# Side-chain choices for a minibinder against a bacterial PTS EIIA domain

How do you cover exposed hydrophobic side chains while satisfying the serines, lysines and arginines around them? That is the problem this site on a bacterial PTS EIIA type-2 domain-containing protein poses for an 88-residue helical minibinder. All structures and binding outcomes here are computer predictions, not measurements.

Target sequence: MNVTDILNKKRIITEFKSTSKEDVLNEMIDALRENENVIDLEKVRQVVLEREKIMSTGIGNGFAIPHGKTDGVKEIVAVFAKLKEPIDFDSVDGKPVNMIFLMVGREDAVSDHIKMLSRISRIMNKEEIHNKLMQAETADEILEIFEQEEKNL

Starting binder: SLAEIEQMRKDLKQYLYDNGLATDNFLDFADKMIDWALKIYRRAAKGSEAYRREMDPVFDELRDVYSEFMNEGNVIEFAEVLNGLVAQ

Swaps are always in the binder, and each mutant is compared with the parent sequence, meaning the best design so far.

## p.Glu68Tyr

Glu68, in binder helix 3, forms a salt bridge with target Arg122. Carrying p.Glu68Tyr, the binder is predicted to attach far less firmly. No reliable pose emerges, so poor accommodation of the aromatic ring is only a guess. Glu68 stays.

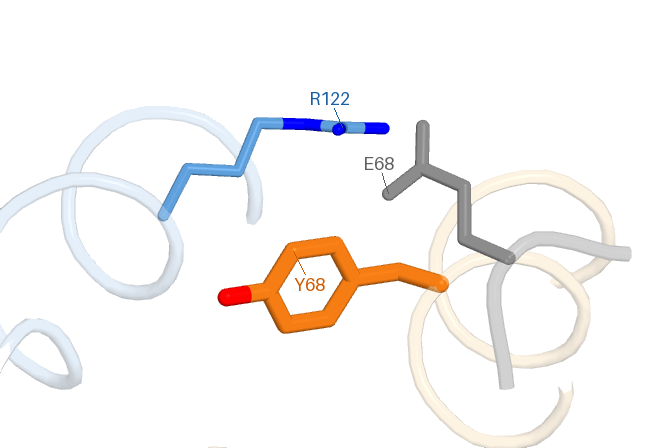
p.Glu68Tyr laid onto the parent's pose near target Arg122, with the old side chain gray, the new one orange and target residues blue. The close-ups each come from a single predicted structure, whose polar contacts are dashed; the text follows the consensus of the predictions, so the two can differ.

## p.Gly84Trp

Gly84, in helix 4, just grazes target His67, Ile114 and Leu117. Should p.Gly84Trp be adopted, the target is expected to be held far more weakly. The mutant cannot be placed with confidence, plausibly because this close approach leaves no room for an indole. Gly84 is retained.

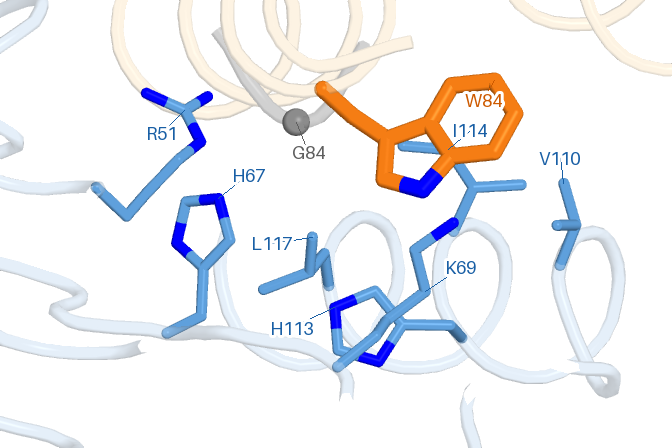
p.Gly84Trp among target residues including His67, Ile114 and Leu117.

## p.Pro57Glu

Pro57, in helix 3, makes only glancing contact with target Ser111 and Lys115. The swap leaves the design a far stronger predicted binder. Glu57 hydrogen-bonds to that serine and forms a salt bridge with the lysine. These bonds probably help, and removing proline may also steady the helix by restoring a backbone NH. This becomes the parent sequence.

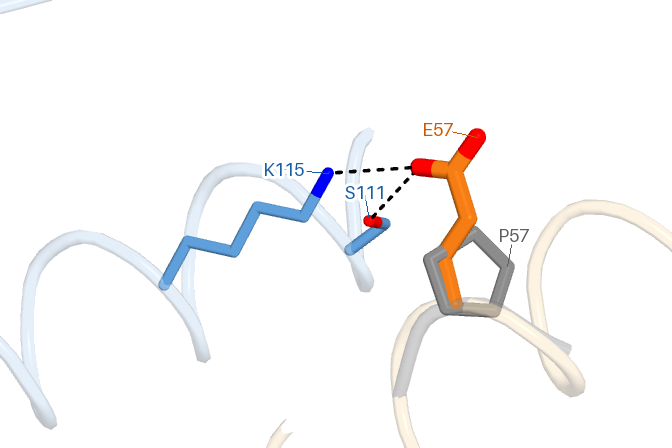
p.Pro57Glu beside target Ser111 and Lys115.

## p.Lys32Glu

Lys32, in helix 2, rests against target Met55. With p.Lys32Glu, the modelled binder attaches about as firmly as before. Glu32 keeps the contact, suggesting that the methionine meets the side chain's carbon stem and cares little about its charge. Lys32 remains.

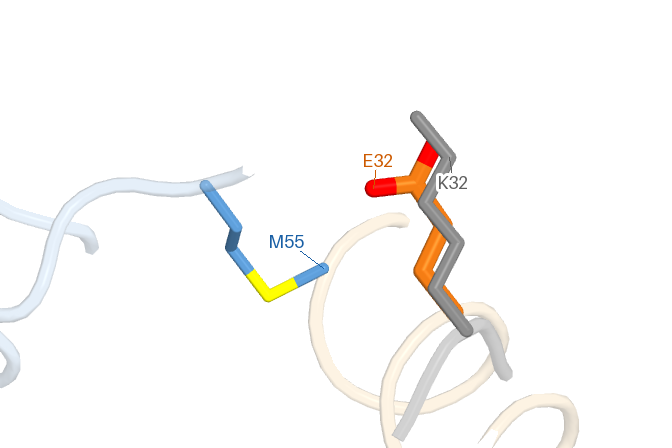
p.Lys32Glu next to target Met55.

## p.Glu54Arg + p.Val58Arg + p.Glu61Pro

Along helix 3, Glu54 hydrogen-bonds to the backbone of target Val110 and Ser111, Val58 covers both plus target Ile114, and Glu61 engages target Ile114, Ser118 and Arg122. Adopt all three swaps, and the predicted hold is far weaker.

There is no trustworthy pose to inspect. Proline could distort the helix, and the arginines could crowd or repel this basic stretch of the target, but those effects cannot be separated. None is kept.

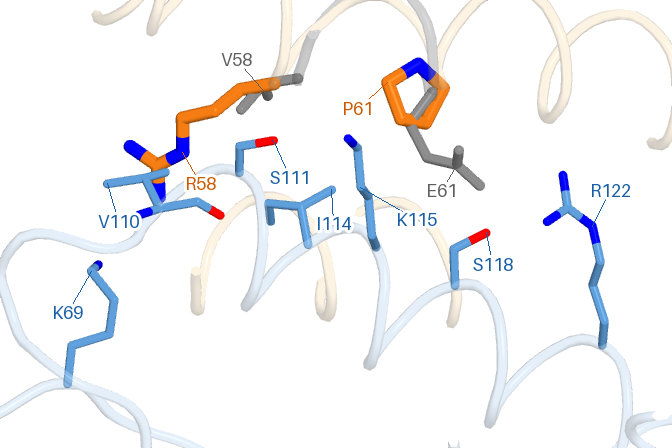
p.Val58Arg + p.Glu61Pro laid onto the parent's pose near target Val110, Ile114, Ser118 and Arg122.

## p.Phe26Tyr

Phe26, in helix 2, leans on Val92 in a target loop. The swap makes for a weaker predicted binder. Tyr26 touches target Val92 and Asp93 and hydrogen-bonds to the valine's backbone, while binder Asn25 loses its own bond there. Helix 4 also loses contact with target Gly60 and Phe63, so fitting the longer side chain may cost packing elsewhere. The parent sequence stands.

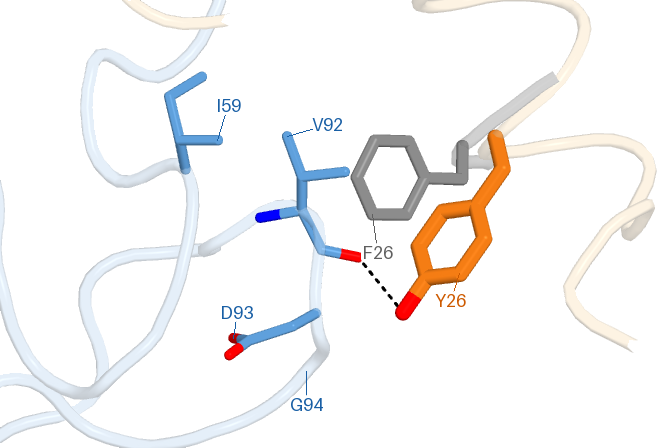
p.Phe26Tyr with target Ile59, Val92, Asp93 and Gly94.

## p.Val58Thr + p.Glu80Tyr + p.Ala87Trp

Val58 sits on target Val110, Ser111 and Ile114. Glu80, in helix 4, touches target Ile59, Phe63 and Ile65 and hydrogen-bonds to Ser121 and Asn125. Ala87, in the binder's tail, has no steady partner. Carrying these swaps, the binder is expected to attach less firmly.

Thr58 bonds to the target backbone at Ser111, Tyr80 does so at Ile59 and Phe63, and Trp87 reaches target Lys69 and Val110. However, binder Glu57 and Glu61 lose their salt bridges, which may outweigh the additions. The set is dropped.

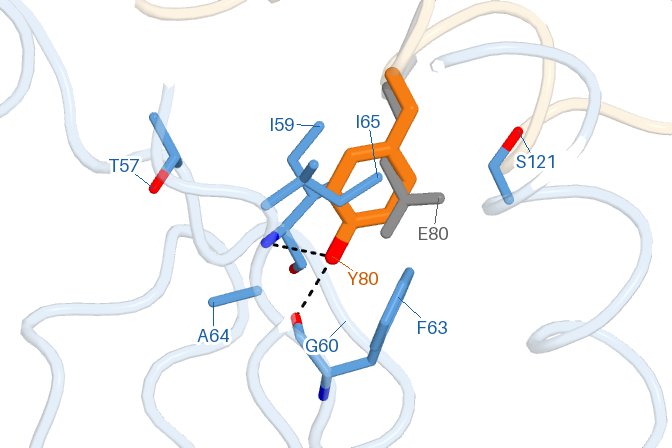
p.Glu80Tyr near target Ile59, Phe63, Ile65 and Ser121.

## p.Phe29Met + p.Glu77Pro + p.Glu80Thr

Phe29, in helix 2, contacts target Met55, Ile59 and Val92. In helix 4, Glu77 lies against target Arg122 and Asn125, while Glu80 spans the target's Ile65 patch and bonds to its Ser121 and Asn125. Should all three swaps be adopted, the target is predicted to be held more tightly.

Met29 retains target Met55 and Val92, Pro77 fits against target Ser121, Arg122 and Asn125, and Thr80 meets target Ile65, Leu117 and Ser121. Threonine may be cheaper to bury than a carboxylate, and proline is often tolerated near a helix's start, though no single swap can be credited. All three enter the parent sequence.

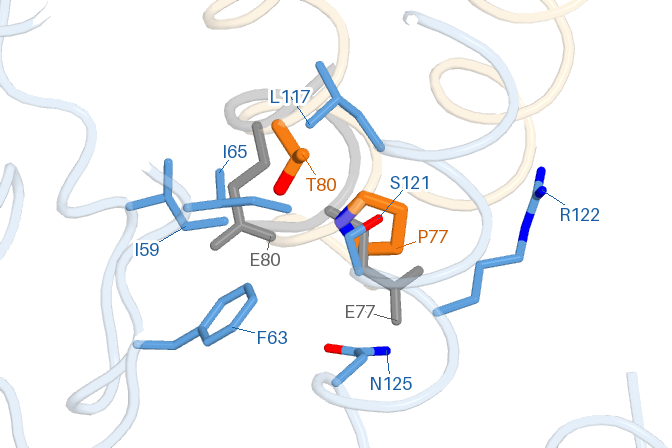
p.Glu77Pro + p.Glu80Thr with target Ile65, Leu117, Ser121, Arg122 and Asn125.

## p.Lys32Glu alongside Met29

Binder Lys32 still touches target Met55. Reversing its charge leaves an about equally good binder in the prediction. Glu32 preserves that contact, again suggesting indifference to charge. The swap is not carried forward.

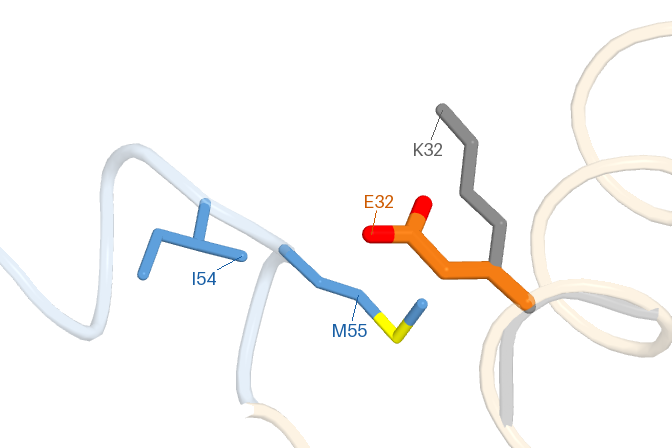
p.Lys32Glu beside target Ile54 and Met55.

## p.Glu68Ile

Binder Glu68 is still paired with target Arg122. Carrying p.Glu68Ile, the binder attaches with roughly equal computed firmness. Ile68 only brushes the arginine, binder Asn74 gains contact with target Asn125, and Pro77 loses target Ser121. The salt bridge thus looks dispensable, which points to tyrosine itself as the earlier problem. The parent sequence keeps Glu68.

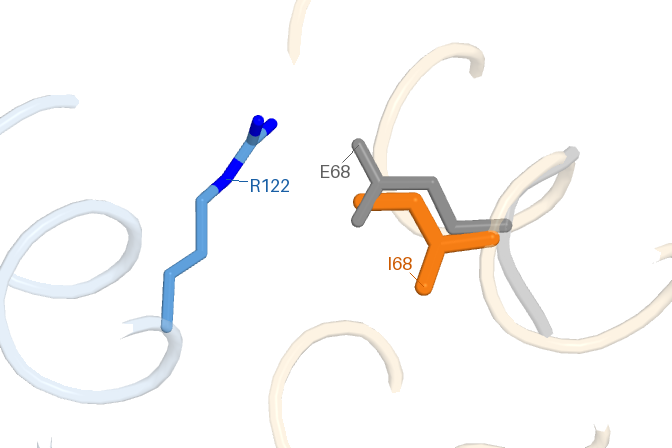
p.Glu68Ile opposite target Arg122.

## p.Glu54Asp + p.Glu61Asp + p.Gln88Met

Glu54 bonds to the target backbone at Val110 and Ser111, Glu61 to target Ser118 and Arg122, and the terminal Gln88 to target Lys69. With these swaps adopted, the modelled hold is weaker.

Asp54 bonds only to target Ser111, Asp61 switches to target Lys115, and Met88 trades its hydrogen bond for contact with target Val110. Aspartate, one methylene shorter, may lack the reach needed, although Met88 could share the blame. All are set aside.

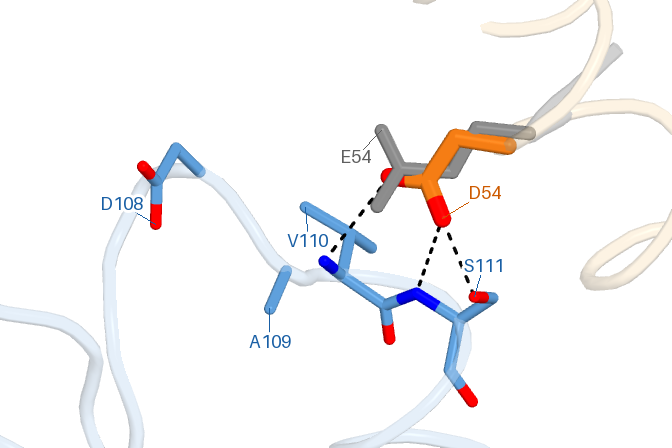
p.Glu54Asp with target Asp108, Ala109, Val110 and Ser111.

## p.Phe26Ala

Binder Phe26 now lies against target Val92 and Asp93. Trimming it to alanine yields a stronger predicted binder. Ala26 scarcely reaches the valine and nothing new forms, so the contacts do not explain the gain. Together with the tyrosine result, it hints that bulk beside this loop carries a cost. Ala26 joins the parent sequence.

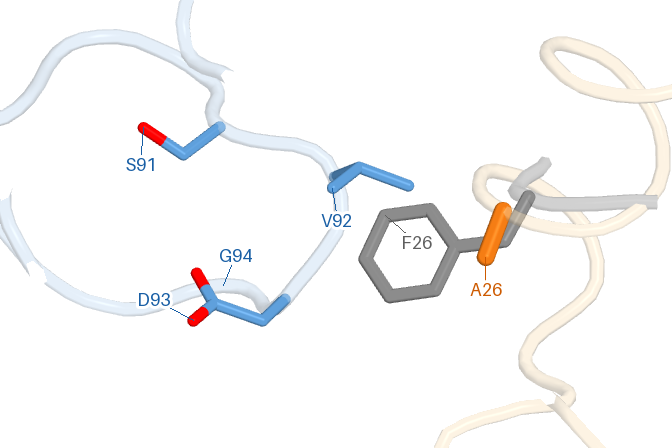
p.Phe26Ala beside target Ser91, Val92, Asp93 and Gly94.

## p.Val86Ile

Val86, in the binder's tail, touches target Arg51 and Met55. Carrying p.Val86Ile, the binder is expected to attach with much the same firmness. Ile86 keeps both contacts and adds target Ile54, but one extra carbon probably buries too little to matter. Val86 stays.

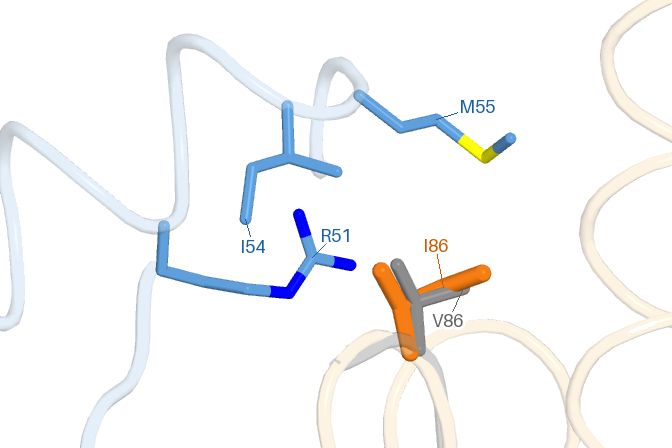
p.Val86Ile with target Arg51, Ile54 and Met55.

## p.Asn25Arg + p.Met29Trp + p.Val81Phe

In helix 2, Asn25 skims target Asp90 and Ser91, and Met29 contacts target Met55 and Val92. Val81, in helix 4, rests on target Ser118. Should this trio be adopted, the target is predicted to be held far more weakly.

Arg25 gains backbone hydrogen bonds and a salt bridge with target Asp90, Trp29 keeps methionine's partners, and Phe81 adds target Ile114. Meanwhile binder Val58 loses target Val110 and Ile114, and Glu61 packs less against target Ser118. The combined bulk may pry helix 3 away. The parent sequence is unchanged.

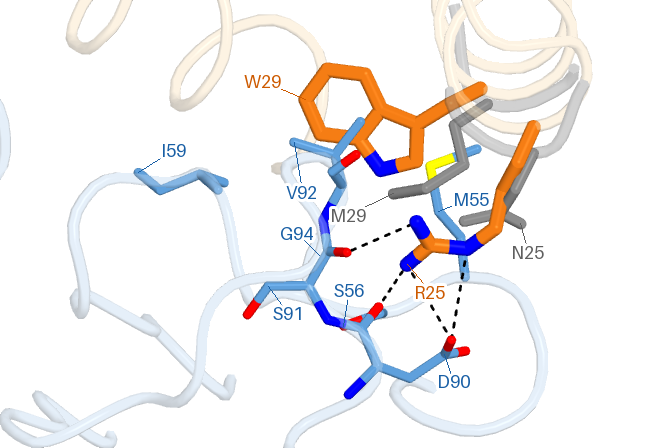
p.Asn25Arg + p.Met29Trp near target Met55, Asp90, Ser91 and Val92.

## p.Glu61Asp + p.Asn74Phe + p.Val86Glu

Glu61 engages target Ile114, Ser118 and Arg122, loop residue Asn74 hydrogen-bonds to target Asn125, and Val86 touches target Arg51 and Met55. These swaps leave a far weaker predicted binder.

Asp61 makes only marginal contacts, Phe74 meets target Asn125 without a hydrogen bond, and Glu86 lies on target Arg51 and Ile54 without forming a salt bridge. Lost polar bonds are a likely cause, though each swap's share is unknown. None is retained.

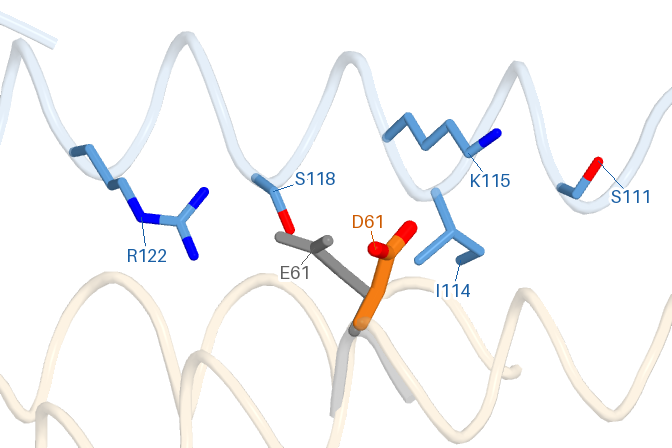
p.Glu61Asp with target Ser111, Ile114, Lys115, Ser118 and Arg122.

## What this target wants

The best design carries p.Phe26Ala + p.Phe29Met + p.Pro57Glu + p.Glu77Pro + p.Glu80Thr and is predicted to bind far better than the start.

Final binder: SLAEIEQMRKDLKQYLYDNGLATDNALDMADKMIDWALKIYRRAAKGSEAYRREMDEVFDELRDVYSEFMNEGNVIPFATVLNGLVAQ

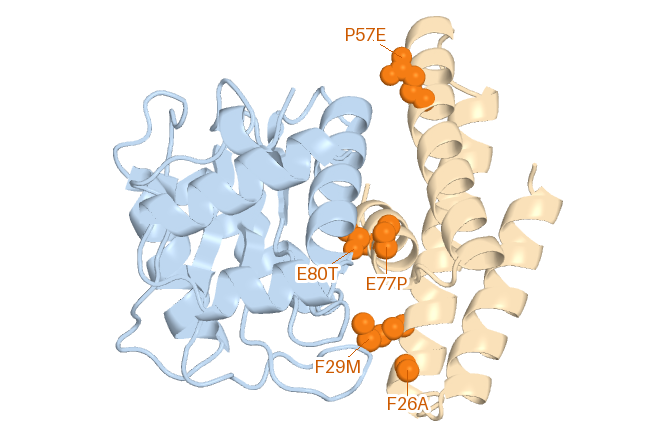
The whole final complex, with the target pale blue, the binder pale orange and side chains that differ from the start as orange spheres.

The predictions favor long acidic side chains around a small hydrophobic center on binder helix 3. Glu57, facing target Ser111 and Lys115, has the clearest support. Glu54 at the target backbone, Val58 on target Val110 and Ile114, and Glu61 at target Ser118 and Arg122 also look valuable, though they were only changed in groups.

Elsewhere on the binder, they favor modest side chains: Ala26, Gly84 and, as a set, Met29, Pro77 and Thr80. Asn83 bonds to target Arg51 and Ser56 but was never varied. Position 32 accepts lysine or glutamate, 68 glutamate or isoleucine, and 86 valine or isoleucine.

They disfavor aromatic bulk at binder positions 26, 68 and 84 and, less certainly, shortening Glu61. Be wary, too, of large side chains that gain contacts of their own while helix 3 loses its modelled grip.